The target was a TonB C-terminal domain-containing protein from Sphingomonas.

Target sequence: MQAAEAATLVLRQVRPCVQQVVNPGPGAERIRVTLRLHYNRDGMLAATPVILGHSGVDAGNAAYVARLNDQLTTVFRNRPLRDMPPALYGAPGGWSDFTLRFRLPG

Starting minibinder sequence: SKDLIEEFLNTQGPNALYLAMLASDDPELKKIMKELFDEMKKRGPKVYDEVIEKIKKHPKLKKFLEEFFRKVEEEAEKEEKQ

Predicted starting complex, target first:
């Protein structure tokens, strides 16, 4: 079982989800949202992603925080991980549990 | 121009570092990556920027991780051709 293959599969399947996040307005690209994702062995999302915190928030972009949270807790729904190696489900470096620090491109 | 170390640690967290460690044949690099992985798991996202800076200050480790993550990104962008 190759470590690079596991990282590749995670990137292939998470990137399209986060790419669905729509920039709510100027300055939102400075906000970083930290969230945690949990998956079941069948690849289905086990629970709504948990928002752990934010950085880069200022007076000019504070109104966008809730809109980013809503999108980030939604874009993974009904998007199961496929073809994931079962032996790496709960292992260190595995795919059952991720922490994602999100920021819009730009 | 793209910071692959920041990108992968931000998108996959300590899991990306653990997978890179498994891919390394260098015992010294593996030891350092294991220690950084343990720190990220124990202390959580608040330490990620500190860990990223430690990696960038270690030329051999930085080069290894950039090469590993570049290969991962290249493979992830391939489409099935059949």
């Amino acid at each position: 079982m190759q470590a690079a293959e596991a990282a590749t599969l995670v990137l292939r399947q998470v990137r399209p989800c986060v790419q669905q996040v729509v920039n709510p307005g100027p300055g939102a690209e400075r906000i970083r949202v930290t969230l945690r994702l949990h998956y079941n062995r069948d690849g289905m999302l086990a629970a709504t992603p948990v928002i752990l915190g934010h950085s880069g928030v200022d007076a000019g972009n504070a109104a966008y925080v809730a809109r980013l949270n809503d999108q980030l807790t939604t874009v993974f729904r009904n998007r199961p991980l496929r073809d994931m190696p079962p032996a790496l489900y709960g292992a260190p470096g595995g795919w059952s549990d991720f922490t994602l620090r999100f920021r819009l491109p730009g | 121009s793209k910071d692959l170390i920041e990108e992968f640690l931000n998108t996959q967290g300590p899991n990306a570092l653990y997978l890179a460690m498994l891919a390394s044949d260098d015992p010294e690099l593996k030891k350092i990556m294991k220690e950084l992985f343990d720190e990220m798991k124990k202390r959580g996202p608040k330490v990620y920027d500190e860990v990223i800076e430690k990696i960038k200050k270690h030329p051999k480790l930085k080069k290894f991780l950039e090469e590993f993550f570049r290969k991962v990104e290249e493979e992830a962008e391939k489409e099935e051709k059949q």

All complexes were modeled and all binding outcomes predicted from them; neither was measured.

## Candidate 1: A23E and F37Y

Together, A23E and F37Y improved predicted binding over the starting design. In binder helix 2, Ala23 had made no lasting contact, whereas Glu23 lay against target Ala3 and hydrogen-bonded to its backbone. A carboxylate can suit the exposed backbone amides at the start of a helix. In binder helix 3, Phe37 had rested on target Pro92, while Tyr37 only grazed Pro92 and Gly93. Binder Glu6 also gained salt bridges to target Arg32 and Arg101. Neither substitution was tested alone, and both passed into the new parent.

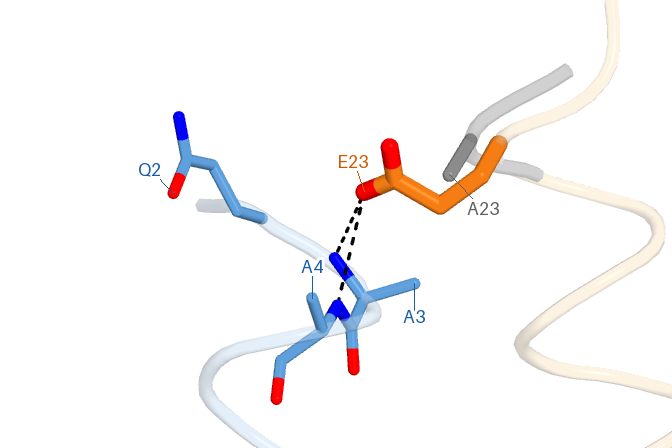
A23E beside target Gln2, Ala3 and Ala4, with the old side chain in gray, the new one in orange and target residues in blue. Only one of the repeated predictions is pictured each time, with dashes for its possible hydrogen bonds; the description keeps to bonds found in a majority of the models.

## Candidate 2: N15H

N15H was expected to reduce affinity. In binder helix 2, Asn15 had hydrogen-bonded to the backbone of target Gly94 and Asp97. Histidine bonded to Gly93 and Gly94 instead and reached target Val10 and Phe98, but binder Glu6 lost its salt bridges and Glu23 its hydrogen bond. The ring may have fitted only by shifting the binder, and the parent was kept.

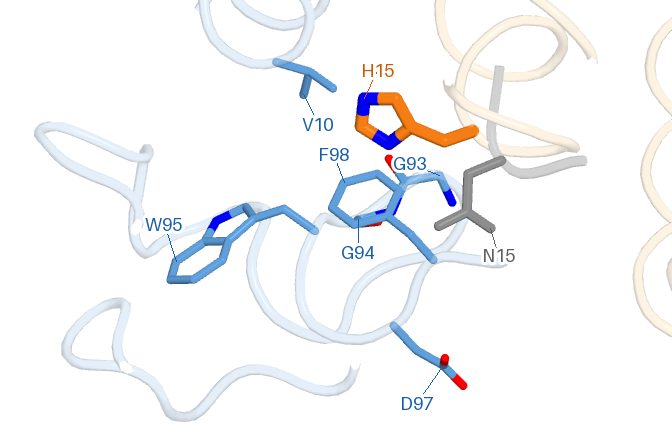
N15H among target Val10, Gly93, Gly94, Asp97 and Phe98.

## Candidate 3: E79N

Predicted binding was essentially unchanged by E79N, which was not adopted. Glu79, in the binder's C-terminal tail, had formed a salt bridge with target Arg12. Asparagine still touched that arginine without pairing charges, suggesting that this peripheral bridge contributed little.

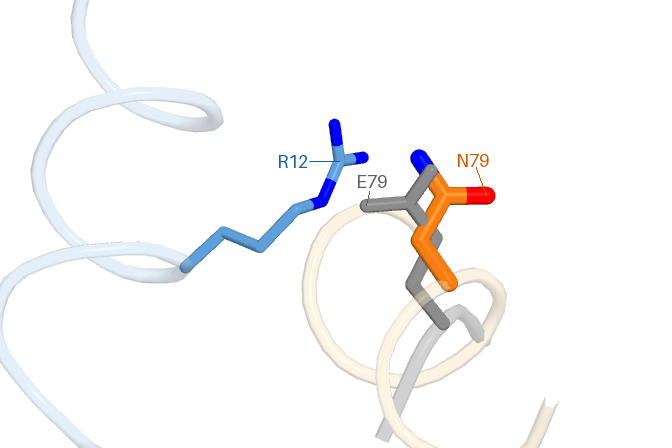
E79N next to target Arg12.

## Candidate 4: E73D

With E73D, predicted binding was reduced, so the parent stayed. Glu73 in binder helix 5 had only brushed target Leu11 and Arg15, and the shorter aspartate formed a salt bridge with Arg15. However, binder Lys2 came close to that same positive charge, binder Glu6 lost its bridge to target Arg101, and binder Phe68 left target Ala7. These changes may have outweighed the new ion pair.

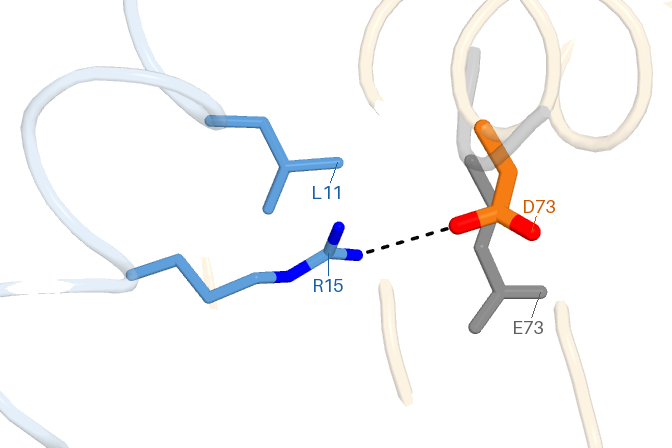
E73D with target Leu11 and Arg15.

## Candidate 5: N10D

N10D made no appreciable difference to predicted binding. Asn10 in binder helix 1 had held target Arg101 through a main-chain hydrogen bond, further hydrogen bonding and packing. Aspartate kept the main-chain bond and packing, with a salt bridge replacing the other polar contact. The exchange appeared roughly even, and the parent retained Asn10.

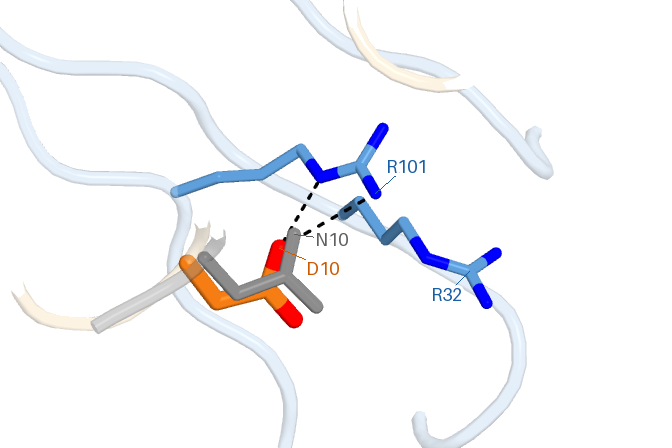
N10D near target Arg32 and Arg101.

## Candidate 6: E80D

The E80D candidate was predicted to bind about as well as the parent and was not carried forward. Binder Glu80 had lain against target Arg15 in a salt bridge, whereas aspartate merely skimmed target Arg12. As at position 79, an ion pair from the tail seemed dispensable, perhaps because water competes well for exposed charges.

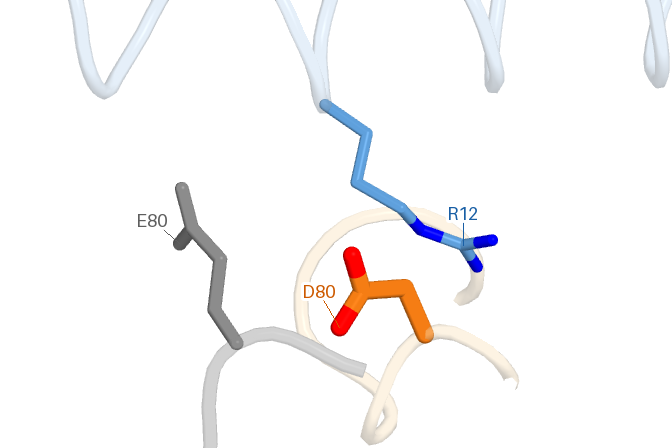
E80D beside target Arg12, with the old binder laid onto the new pose.

## Candidate 7: T11V and E73D

Combining T11V with E73D reduced predicted binding, and neither was kept. In binder helix 1, Thr11 had touched target Leu11, and valine extended that nonpolar contact to Val14. Binder Asp73 again paired with target Arg15, with binder Lys2 close by, and hydrogen bonds to the backbone of target Asp97 and Ala3 disappeared. Because E73D had been unfavorable alone, it could have accounted for the decline, leaving the effect of valine unresolved.

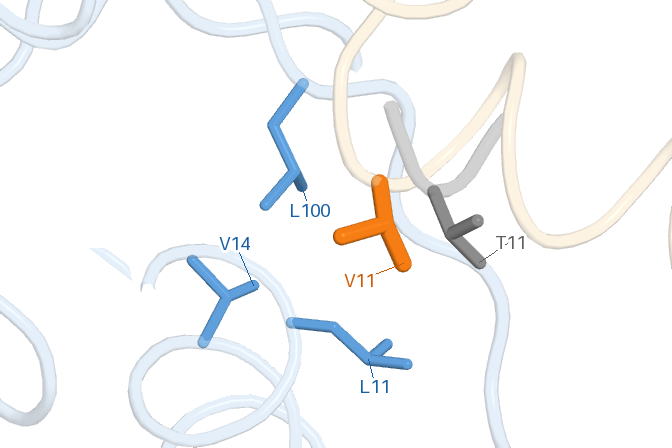
T11V with target Leu11, Val14 and Leu100.

## Candidate 8: P14W and E77Q

P14W and E77Q were jointly expected to reduce affinity. In binder helix 2, Trp14 settled against target Thr99, which proline had scarcely reached. In helix 5, Gln77 gave up the glutamate's charge and its faint contact with target Arg15. Losing a proline that favors the start of a helix, or an acid near a basic patch, could each have been costly. The effects could not be separated, and the parent was unchanged.

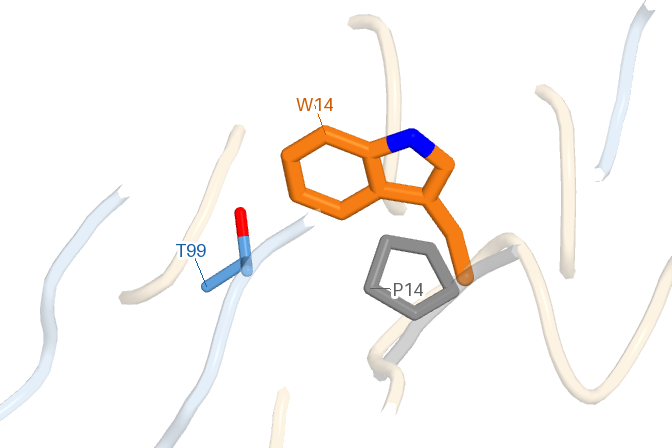
P14W against target Thr99.

## Candidate 9: F68V

Predicted binding fell with F68V. From binder helix 5, Phe68 had covered target Ala3, Ala4 and Ala7, while valine made no persistent contact. Alanines project very little from a helix, so a large binder side chain was probably needed to reach them from here. Binder Leu19 also lost contact with target Ala7, and Phe68 was retained.

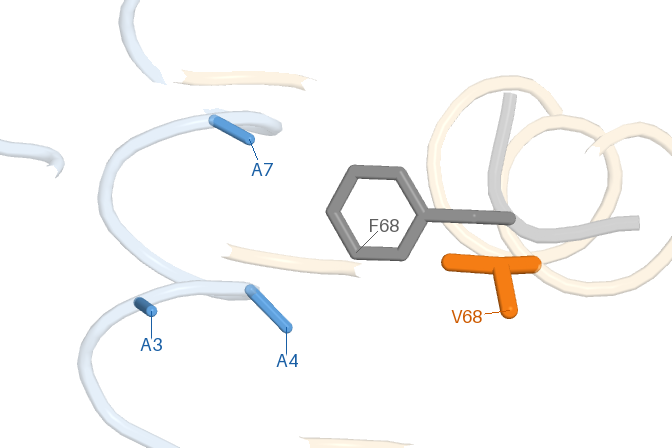
F68V facing target Ala3, Ala4 and Ala7.

## Candidate 10: N10E

N10E left predicted binding about the same and was set aside. Binder Glu10 still lay along target Arg101 but lacked the asparagine's hydrogen bonds to it, reaching target Arg103 for a salt bridge instead. As with N10D, one polar interaction seemed to stand in for another, with no net benefit from the added charge.

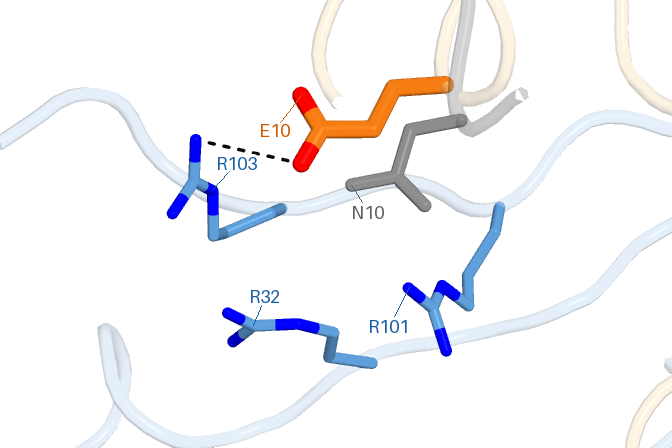
N10E among target Arg32, Arg101 and Arg103.

## Candidate 11: T11I

T11I was expected to enhance affinity and became part of the parent. Where binder Thr11 had met only target Leu11, isoleucine also engaged Val14. Binder Phe8, Gln12 and Leu22 gained contacts with target Leu11, Val10 and Ala3, respectively. Replacing a hydroxyl with hydrocarbon plausibly suited this nonpolar helix face, enough to offset lost hydrogen bonds to the backbone of target Asp97 and Ala3.

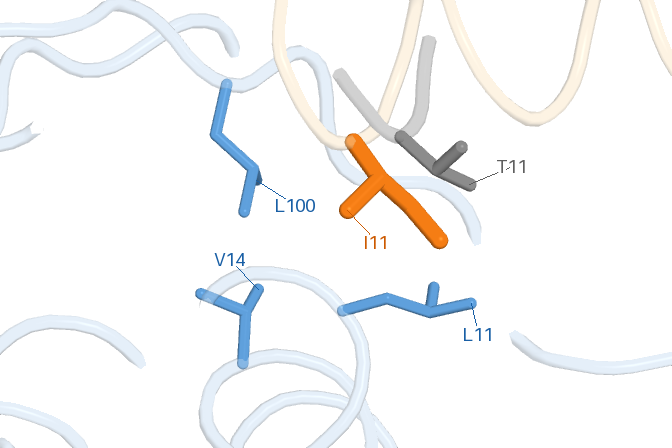
T11I with target Leu11, Val14 and Leu100.

## Candidate 12: L22F

L22F reduced predicted binding relative to the new parent and was dropped. Leucine and phenylalanine at this position in binder helix 2 both contacted target Ala3, so the ring found no additional partner. Neighboring binder Glu23 lost its own contact with Ala3, which suggested crowding at the end of the target helix.

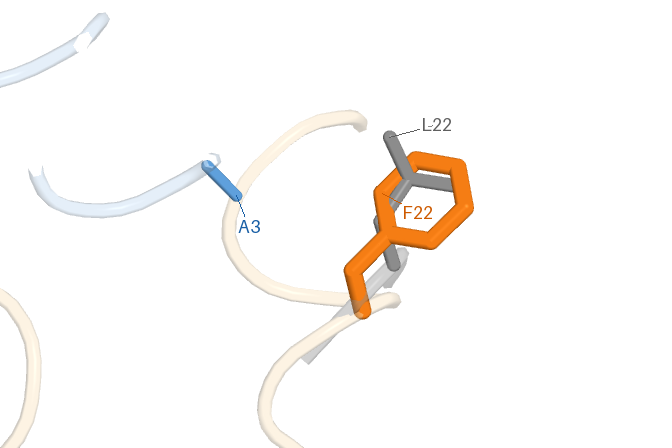
L22F beside target Ala3.

## Candidate 13: G13H

Predicted binding was greatly reduced by G13H. Gly13, in the turn between binder helices 1 and 2, had formed a main-chain hydrogen bond with target Thr99, and histidine preserved it. Binder Glu6 lost its bridge to target Arg101, but the contacts did not explain so large a decline. The turn may have required backbone angles that glycine adopts most easily. The parent kept Gly13.

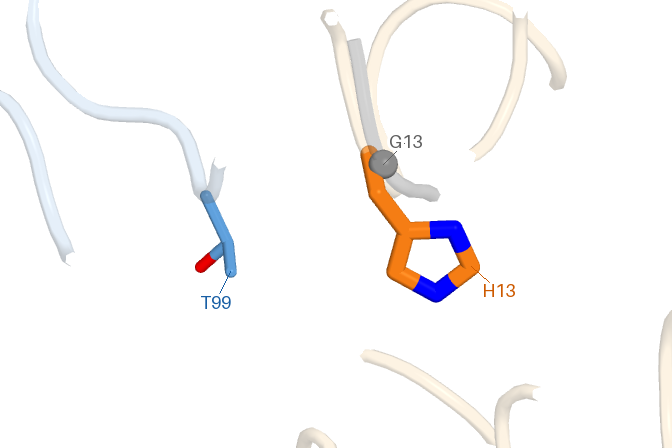
G13H next to target Thr99.

## Candidate 14: Q12M

Q12M improved predicted binding. Gln12 in binder helix 1 had touched target Ala7 and Val10 and hydrogen-bonded to the Ala7 backbone. Methionine gave up that bond, kept the packing and added target Leu11. A flexible nonpolar chain likely matched this hydrophobic surface better than an amide, which is costly to remove from water. Although binder Glu6 lost a salt bridge to target Arg103, this candidate became the parent.

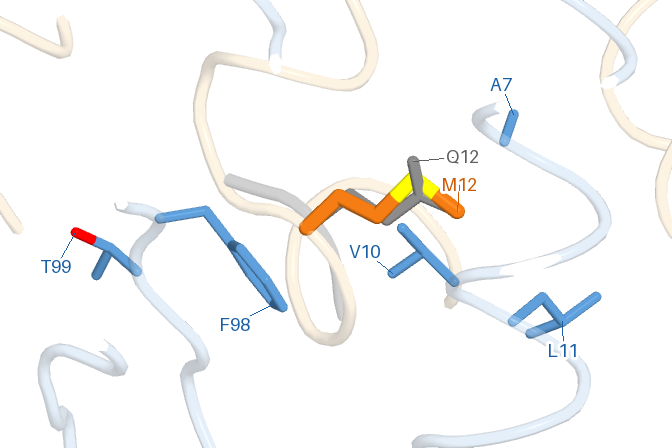
Q12M among target Ala7, Val10, Leu11, Phe98 and Thr99.

## Candidate 15: L22A

A reduction in affinity was expected from L22A. Binder Leu22 had rested against target Ala3, which alanine could hardly reach. Taken with L22F, this suggested a preference for a medium-sized side chain, and leucine stayed.

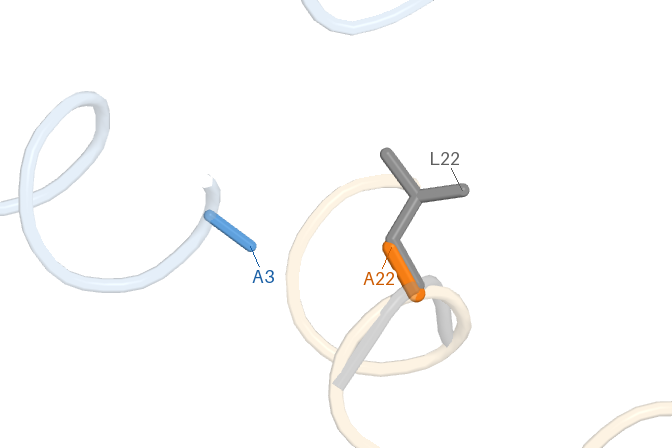
L22A beside target Ala3.

## Candidate 16: A76F

The A76F candidate had reduced predicted binding and was not kept. In binder helix 5, Ala76 had nestled against target Leu11 and Arg12, with its backbone hydrogen-bonded to Arg12. Phenylalanine also reached target Arg15 but lost that bond. Binder Met12 parted from target Leu11, and binder Leu22 and Glu23 from target Ala3. Despite new contacts elsewhere, the ring may have disturbed a close fit between the helices.

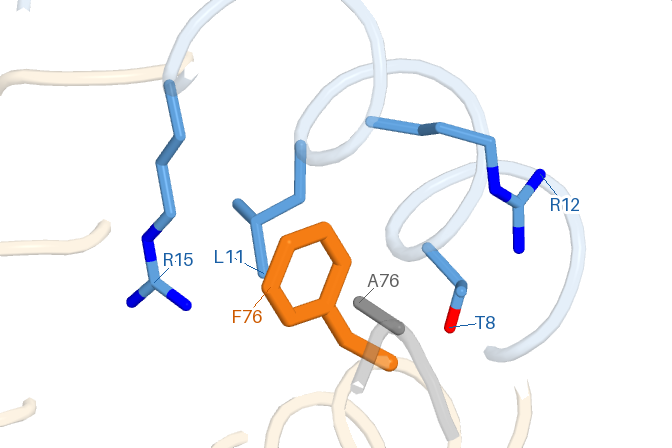
A76F facing target Thr8, Leu11, Arg12 and Arg15.

## Candidate 17: N10Q and A76L

N10Q with A76L sharply reduced predicted binding, leaving the parent in place. Binder Gln10 reproduced the asparagine's contacts with target Arg101. Binder Leu76 added target Thr8 but, like Phe76, lost the backbone hydrogen bond to target Arg12. The main-chain bond between binder Gly13 and target Thr99 also disappeared. Bulk at position 76 was a plausible cause, although neither substitution was isolated.

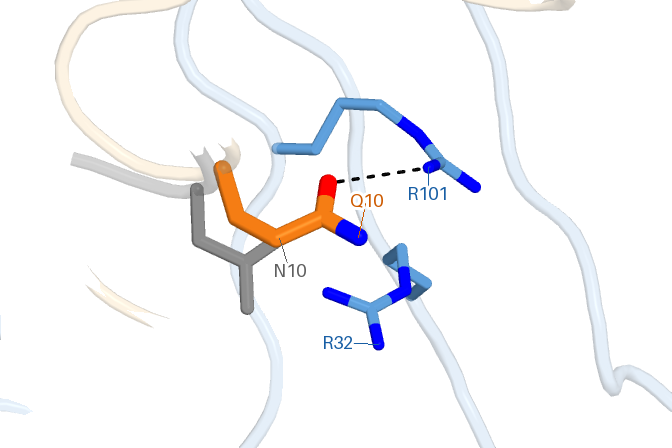
N10Q near target Arg32 and Arg101.

## Candidate 18: Y18M and L19R

Y18M and L19R, both in binder helix 2, were together expected to reduce affinity greatly. Met18 maintained the tyrosine's contacts with target Pro92 and Gly93. Binder Leu19 had sat among target Ala3, Ala7 and Gly93, whereas arginine left Ala7 and hydrogen-bonded to the Gly93 backbone. Binder Ile11 also lost target Val14. A charge in this nonpolar site may have been costly, but loss of the aromatic ring could have mattered too. Neither substitution was adopted.

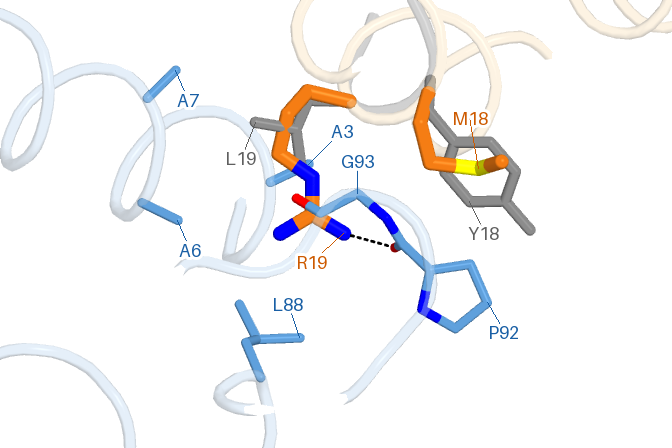
L19R and Y18M with target Ala3, Ala6, Ala7, Leu88, Pro92 and Gly93.

## Final design

Candidate 14 was the best overall, carrying T11I, Q12M, A23E and F37Y. Its predicted binding was greatly improved over the start, and its interface was modeled with confidence.

Final sequence: SKDLIEEFLNIMGPNALYLAMLESDDPELKKIMKELYDEMKKRGPKVYDEVIEKIKKHPKLKKFLEEFFRKVEEEAEKEEKQ

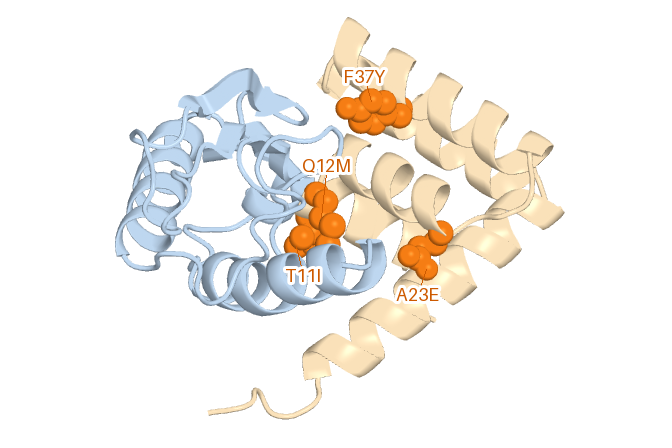
The whole final complex, with the target in pale blue, the binder in pale orange and side chains that differ from the start as orange spheres.

## What the predictions favored

The predictions chiefly favored nonpolar coverage of the target helix face formed by Ala3, Ala7, Val10, Leu11 and Val14. Binder Ile11 and Met12 gave the clearest evidence, since each helped as a single substitution. Around them, the preferred design had a medium-sized Leu22, a large Phe68 and a small Ala76. Leu19 and Tyr18 covered the adjoining target loop at Pro92 and Gly93. Glu23 and Tyr37 were supported only as a pair.

Along the target's strand and neighboring loop, the models favored compact binder residues that hydrogen-bonded to backbone: Gly13 to target Thr99, and Asn15 to target Gly94. Binder position 10, facing target Arg101, accepted asparagine, aspartate or glutamate about equally. Salt bridges added there or removed from the binder's tail made little predicted difference.

The predictions argued against histidine at binder positions 13 and 15, bulk at 76, a much larger or smaller residue at 22, a small one at 68, and shortening Glu73 to aspartate. P14W with E77Q, and Y18M with L19R, were disfavored as pairs. A new local contact often failed to help when hydrogen bonds or packing elsewhere in the interface were lost with it.